The target was a TetR family transcriptional regulator from Granulicella sibirica.

Target sequence: MQAGVRQLHKRGYAVSSVDSIVEAAGVPKGSFFNHFRSKEEFAGEALSAYFHQWIVECEAVINRTDTTGKEKLIALLAIATSKAAGNYEGCFVGNMALELAHQSEALRLQLVKIFDVWSDSFERAIVEGQQDGTLDTSLSPGTMARFIVNLFQGSALRAKVERSTRAAEEFELMVLSAINPN

Starting binder sequence: LEEFKSLLEQIEATDDKEELERLHARLVEVYGEEEEKANKLGFAGSEIMKQMWDMFFVLYDKVKAKRHALR

Predicted starting complex, target first:
Amino acid sequence: MQAGVRQLHKRGYAVSSVDSIVEAAGVPKGSFFNHFRSKEEFAGEALSAYFHQWIVECEAVINRTDTTGKEKLIALLAIATSKAAGNYEGCFVGNMALELAHQSEALRLQLVKIFDVWSDSFERAIVEGQQDGTLDTSLSPGTMARFIVNLFQGSALRAKVERSTRAAEEFELMVLSAINPN
Amino acid sequence: LEEFKSLLEQIEATDDKEELERLHARLVEVYGEEEEKANKLGFAGSEIMKQMWDMFFVLYDKVKAKRHALR
């Protein structure tokens, strides 16, 4: 599974053949088709595996009792940017969304749920920061959380094109500027 | 699967914010445990993971809704 995720992230869905996926995983091509009808069905499993690793990291941040909501938000931003920063390959989830949302209704619906959970993680940190006084109370937490995920996807795209950390740094700076109580 | 059913009952029954957050953490943990088991089956585990994915989001949505109601 991890070799297939890496192949799809690095090369993209359209370019990655079933042959290249099975070669990366070290299995016969017939074994692939015994369990998956298509590359599309495999991509759905790859998204699930990638997403779960990410949600575990986010839950660990949110469940700390010794940090403020602002500190949690900063840590969540760092997790997001670190996932996209290596080799400037973009966000795996965002890359798959761009290729597949119009190609597969099943994957589109799966991606909707992934983005919703992603947004919820930021929303929970923002609500906590509003309650503890470390974040601006005038913002809708749900709307701001969705906006942050949208901006992150744009920053990851731009970092991929520019091969630079500048877009990620600007993303973090602007988010923190927009939600500070001052 | 039976762990998800038990978690659903506990999530629906609780009115305690701290217990709800513990159940949320347990939901993520159970999903990870079942994912690890399915990965040991290789491609044969893919159908199990599809069912686990669907159940995870049903429970996640209920946790989110209850957290909002208790706030």

All structures and binding outcomes described here came from computation, and none was measured.

The first round introduced E35D and R67Q into the binder, and the pair was computed to be unfavorable. E35, in helix 2, had packed against and hydrogen-bonded to target H52, while R67, in helix 3, had rested on target R124 despite their like charges. Aspartate might have been too short to reach the histidine, but the mutant gave no reliable bound structure to examine.

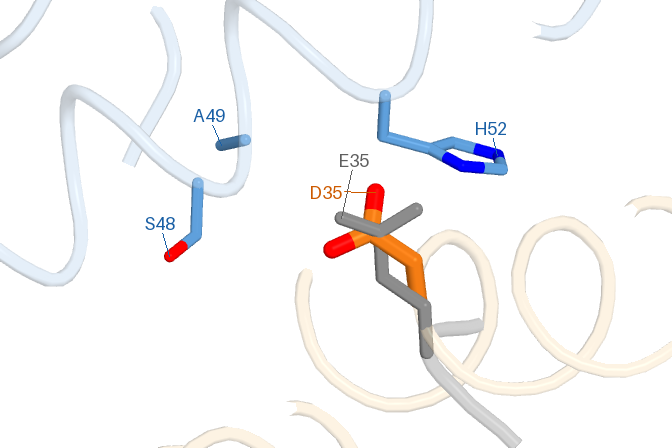
Binder mutation E35D near target S48, A49 and H52, with the old side chain gray, the new one orange and target residues blue. Here and below, any dashes link polar atoms that lie close in one sampled model; some don't hold up in repeat predictions, and the text doesn't count them.

E35K with K64R was predicted to diminish binding. The first mutation reversed the charge facing target H52, and the second enlarged a helix 3 side chain that had leaned on target D120. The binder again could not be placed with confidence, leaving the cause unresolved.

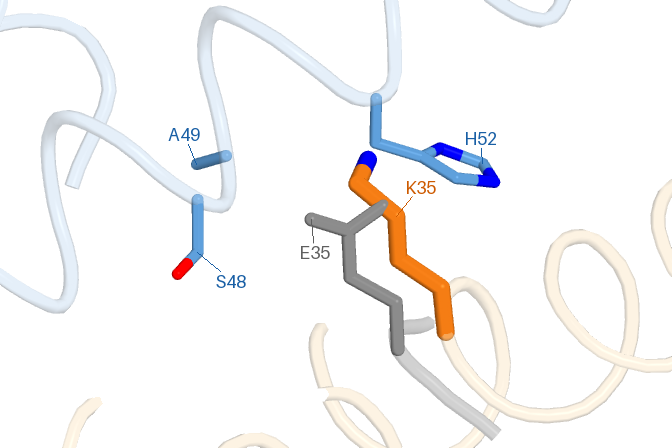
E35K beside target S48, A49 and H52.

Round three combined E21R and W53F, which were predicted to be harmless. In helix 2, E21R gave up a salt bridge to target R124 for a hydrogen bond to the backbone of target I62, near the like-charged K72. In helix 3, the smaller ring of F53 kept target S48, Q110 and I114 but lost F51, which binder F56 picked up. These exchanges may have balanced out, and the starting sequence remained the working design.

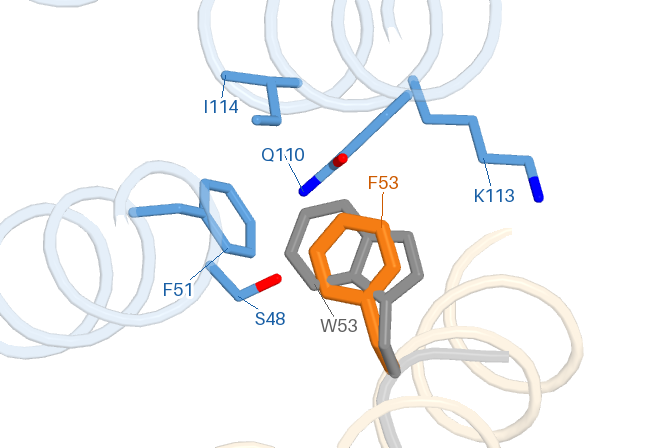
W53F among target S48, F51, Q110, K113 and I114.

With F43M and F57Y, both in helix 3, the modelled interaction was about as strong as before. F43 had nestled among target V27, F32, H35, F36 and F42, whereas methionine lay against H35 and R37 and made a backbone hydrogen bond to N34. Y57 preserved the packing on target K113 and V117 and added a hydrogen bond to D116, perhaps offsetting the lost aromatic contacts. Neither mutation was retained.

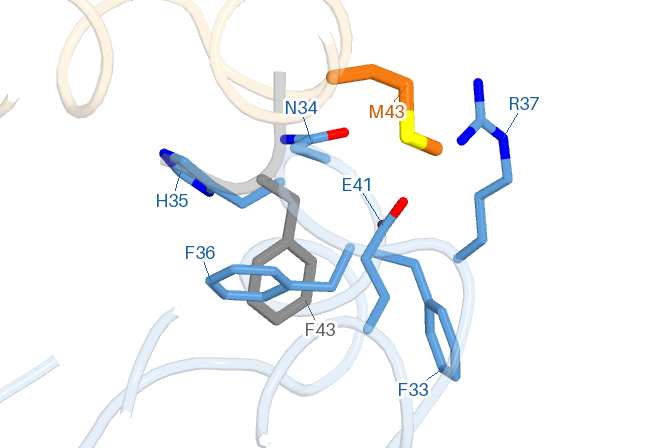
F43M near target N34, H35, F36 and R37, with the old binder laid onto the new pose.

When F57Y was paired instead with W53K, the predicted effect was negative. No dependable pose emerged. Since Y57 had been tolerated in the previous round, suspicion fell on the lysine, which put a charge where tryptophan had covered the hydrophobic target residues F51 and I114.

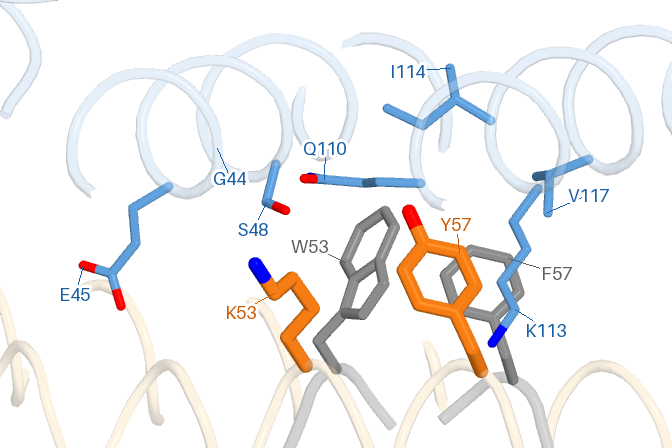
W53K and F57Y with target S48, Q110, K113, I114 and V117.

H24Q and M49F, in round six, were predicted to boost binding. Q24, in helix 2, kept the histidine's hydrogen bond to target E59 but not its packing. In helix 3, M49 had only grazed target E45, and the broader phenylalanine settled against it. Elsewhere, binder D61 gained a salt bridge to target K113, and binder K17 and H68 gained hydrogen bonds, although binder E35 lost its hold on target H52. Both mutations entered the working design, their separate contributions unknown.

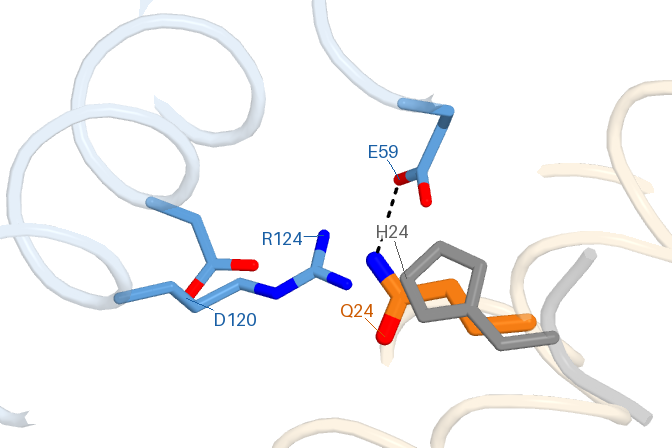
H24Q with target E59, D120 and R124.

The modelled interaction became weaker with V28S and W53F. V28, in helix 2, had packed on target I55, V56 and E59, whereas serine only brushed H52 and E59. F53 again lost target F51. Because W53F had been tolerated in another pairing, the likelier cause was the removal of valine's nonpolar surface from a largely hydrophobic patch.

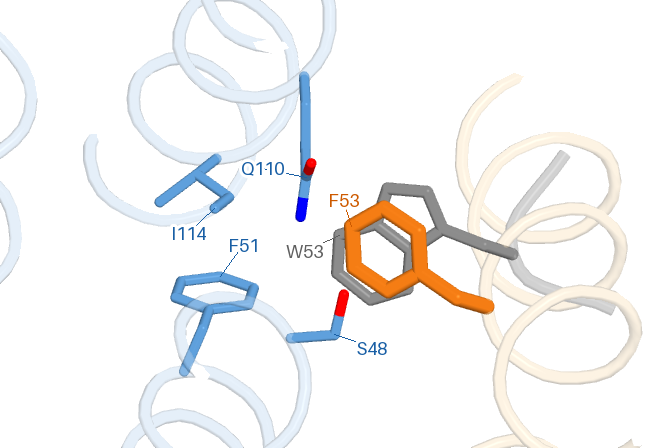
W53F against target S48, F51, Q110 and I114.

E21D and H68R had essentially no predicted effect and were not kept. The shorter aspartate still formed a salt bridge with target R124. Near the end of helix 3, arginine turned a hydrogen bond to target E123 into a salt bridge, so both positions retained their partners.

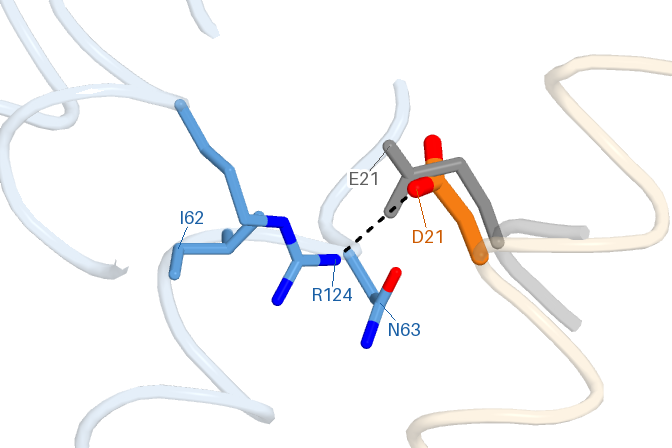
E21D near target I62, N63 and R124.

Round nine brought E35M and E47K, which were computed to be favorable. E35 had by then been making only glancing contact with target A49 and H52, while methionine packed on S48 and H52, and binder Y31 gained target I55. Position 47, in helix 3, had no lasting contact before or after. A flexible, uncharged side chain plausibly suited position 35, though the charge reversal at 47 could also have mattered. Both were carried forward.

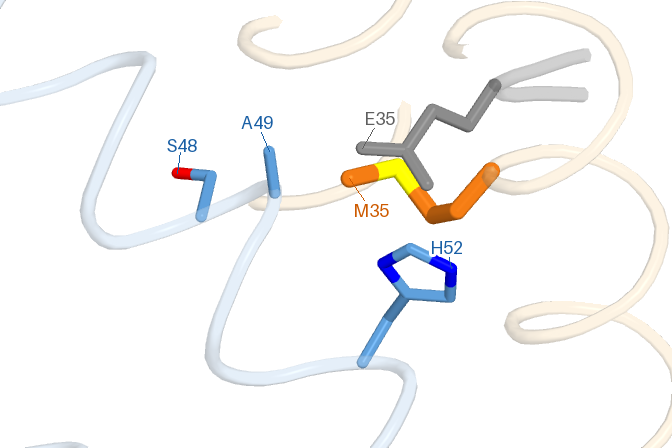
E35M facing target S48, A49 and H52.

S46G together with W53Y was predicted to be harmful. Glycine lost the serine's packing on target F36 and may also have loosened helix 3. Tyrosine kept most of the tryptophan's partners and hydrogen-bonded to the backbone of target Q110, but no longer reached K113. Both mutations thus reduced packing.

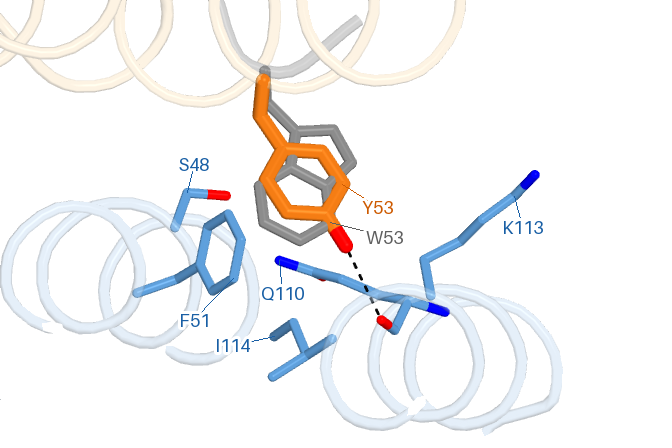
W53Y among target S48, F51, Q110, K113 and I114.

For Q24H and F43W, the predicted effect was negative. The restored histidine added a hydrogen bond to target R124, on which glutamine had only packed. Tryptophan gained target A25 and a backbone hydrogen bond to H35 but lost M1 and F32, suggesting that the larger ring fitted this hydrophobic cluster less well.

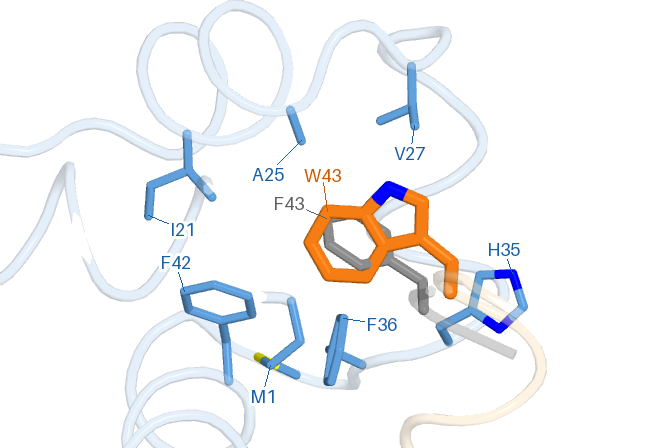
F43W with target M1, A25, V27, H35, F36 and F42.

E36I and N39H, both in helix 2, weakened the modelled interaction. Binder E36 had been hydrogen-bonded to target H52, and binder N39 to target Q2. Isoleucine, which lacks a polar group, made no persistent contact, and histidine only skimmed target M1 and E45. The loss of the two bonds offered a plausible explanation.

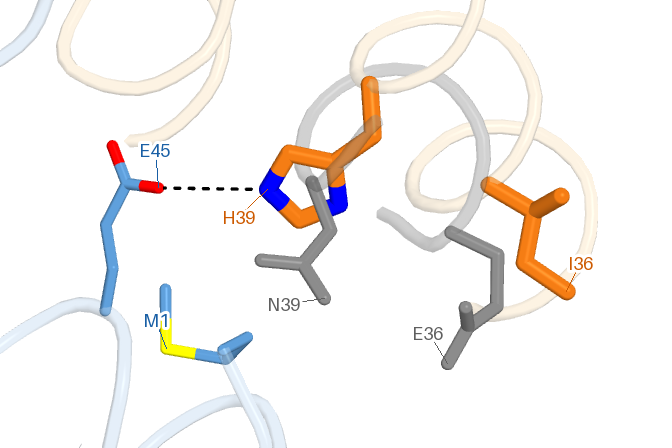
N39H and E36I with target M1 and E45, the old binder laid onto the new pose.

In round thirteen, S46V and D61E were computed to be unfavorable. Valine extended the packing at position 46 from target F36 to M1 and E45, but the longer acid at 61 lost the salt bridge to target K113. Binder W53 also slipped off target S48 and Q110, so the local gain may have been outweighed along helix 3.

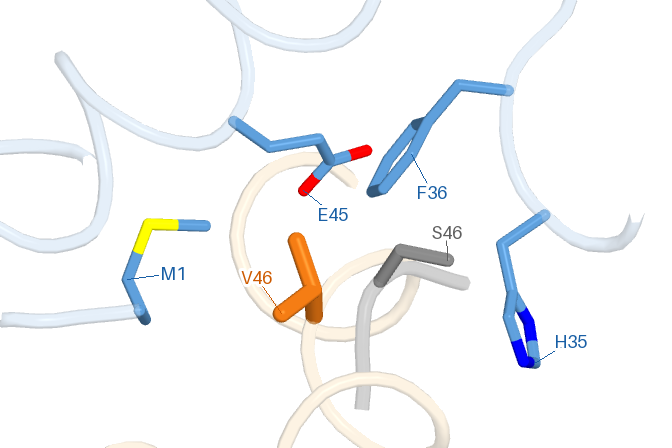
S46V beside target M1, H35, F36 and E45.

A25L with N39Q was predicted to diminish binding. Leucine, in helix 2, packed on target E59 and N63, but the alanine's backbone hydrogen bond to E59 disappeared. Glutamine failed to keep the asparagine's bond to target Q2. Binder Y31 and M35 each lost a contact too, hinting that the helix had shifted.

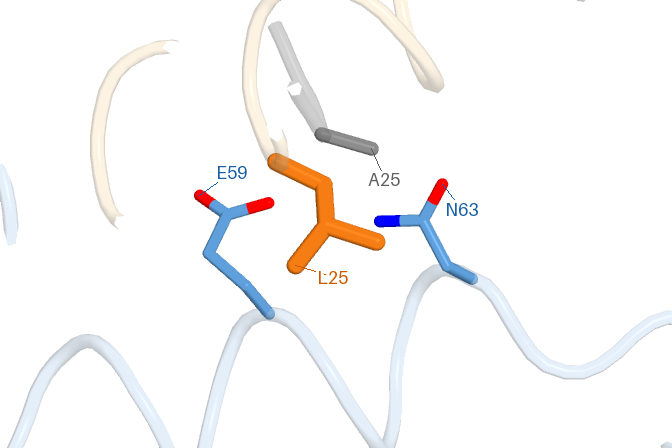
A25L against target E59 and N63.

The modelled interaction grew much stronger with M55E and V58P. Neither helix 3 position touched the target steadily, before or after, so their own contacts did not explain the result. Farther back along that helix, binder S46 gained a hydrogen bond to target E45, and binder K50 packed on E45 and formed a salt bridge with target E41, while a few other contacts were lost. Proline can bend a helix and might have repositioned this one, but the two mutations were not tested apart. Both joined the working design.

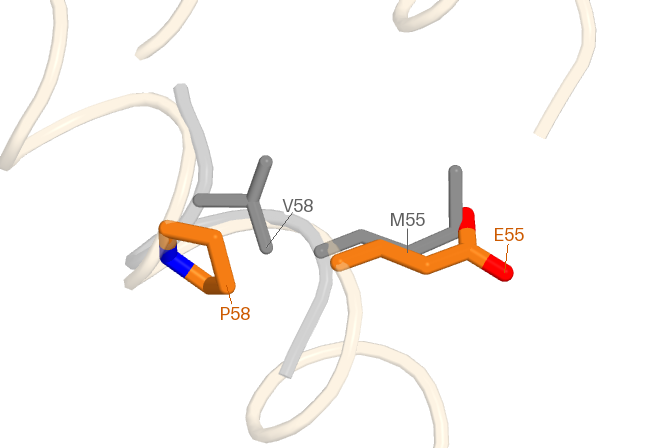
M55E and V58P, with no target residue close enough to be drawn.

Q24F and Y60F were predicted to be very harmful. Q24 had been only loosely in touch with target E59 and R124, and phenylalanine put a bulky nonpolar ring near those charges. Y60F removed the helix 3 hydroxyl that had hydrogen-bonded to target D120. Either could have been responsible, as no trustworthy complex was obtained.

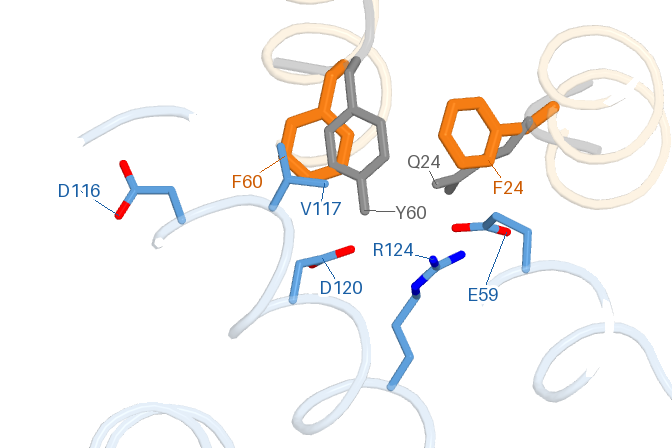
Y60F and Q24F with target E59, D116, V117, D120 and R124.

S46N and K64Y were computed to be strongly unfavorable. Asparagine kept the serine's contacts with the backbone of target H35 and with F36, but lost the hydrogen bond to E45. Tyrosine still packed on target D120, without lysine's complementary charge. Binder K50, F57 and R71 each lost a packing contact, though these modest changes did not fully account for so large a drop.

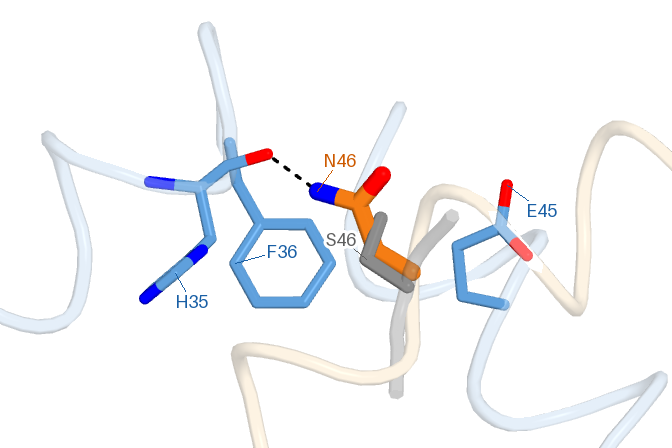
S46N beside target H35, F36 and E45.

The best design overall was therefore that of round fifteen, carrying H24Q, E35M, E47K, M49F, M55E and V58P. Its interface was modelled with confidence, and it was predicted to bind far better than the starting sequence.

Final binder sequence: LEEFKSLLEQIEATDDKEELERLQARLVEVYGEEMEKANKLGFAGSKIFKQMWDEFFPLYDKVKAKRHALR

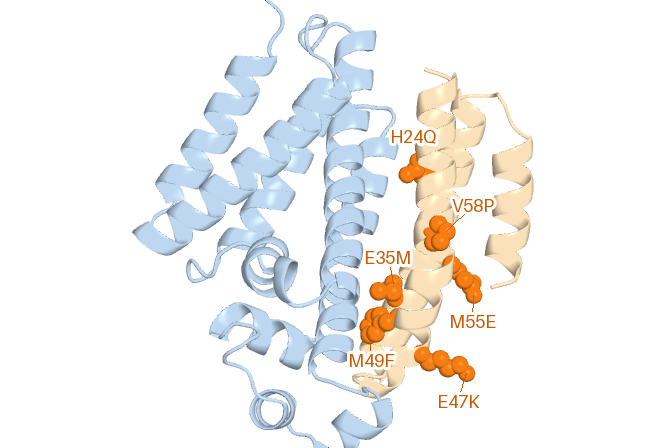
The whole final complex, with the target pale blue, the binder pale orange and side chains that differ from the start shown as orange spheres.

Although mutations were only ever assessed in pairs, the predictions favored a largely hydrophobic interface. On helix 3, this meant F43 in the cluster around target F32, F36 and F42, F49 against target E45, and aromatic rings at 53, 56 and 57 across target I55, Q110, K113 and V117. On helix 2, it meant V28, Y31 and M35 along the target stretch from S48 to E59.

The favored polar pairings were binder E36 with target H52, S46 and K50 with the target's acidic E41 and E45 patch, Y60 and K64 with target D120, and D61 with target K113. E55 and P58 were worth keeping together despite making no steady contact. The predictions argued against lysine at 53, serine at 28, tryptophan at 43, aspartate or lysine at 35, and replacing N39, S46 or the Y60 hydroxyl.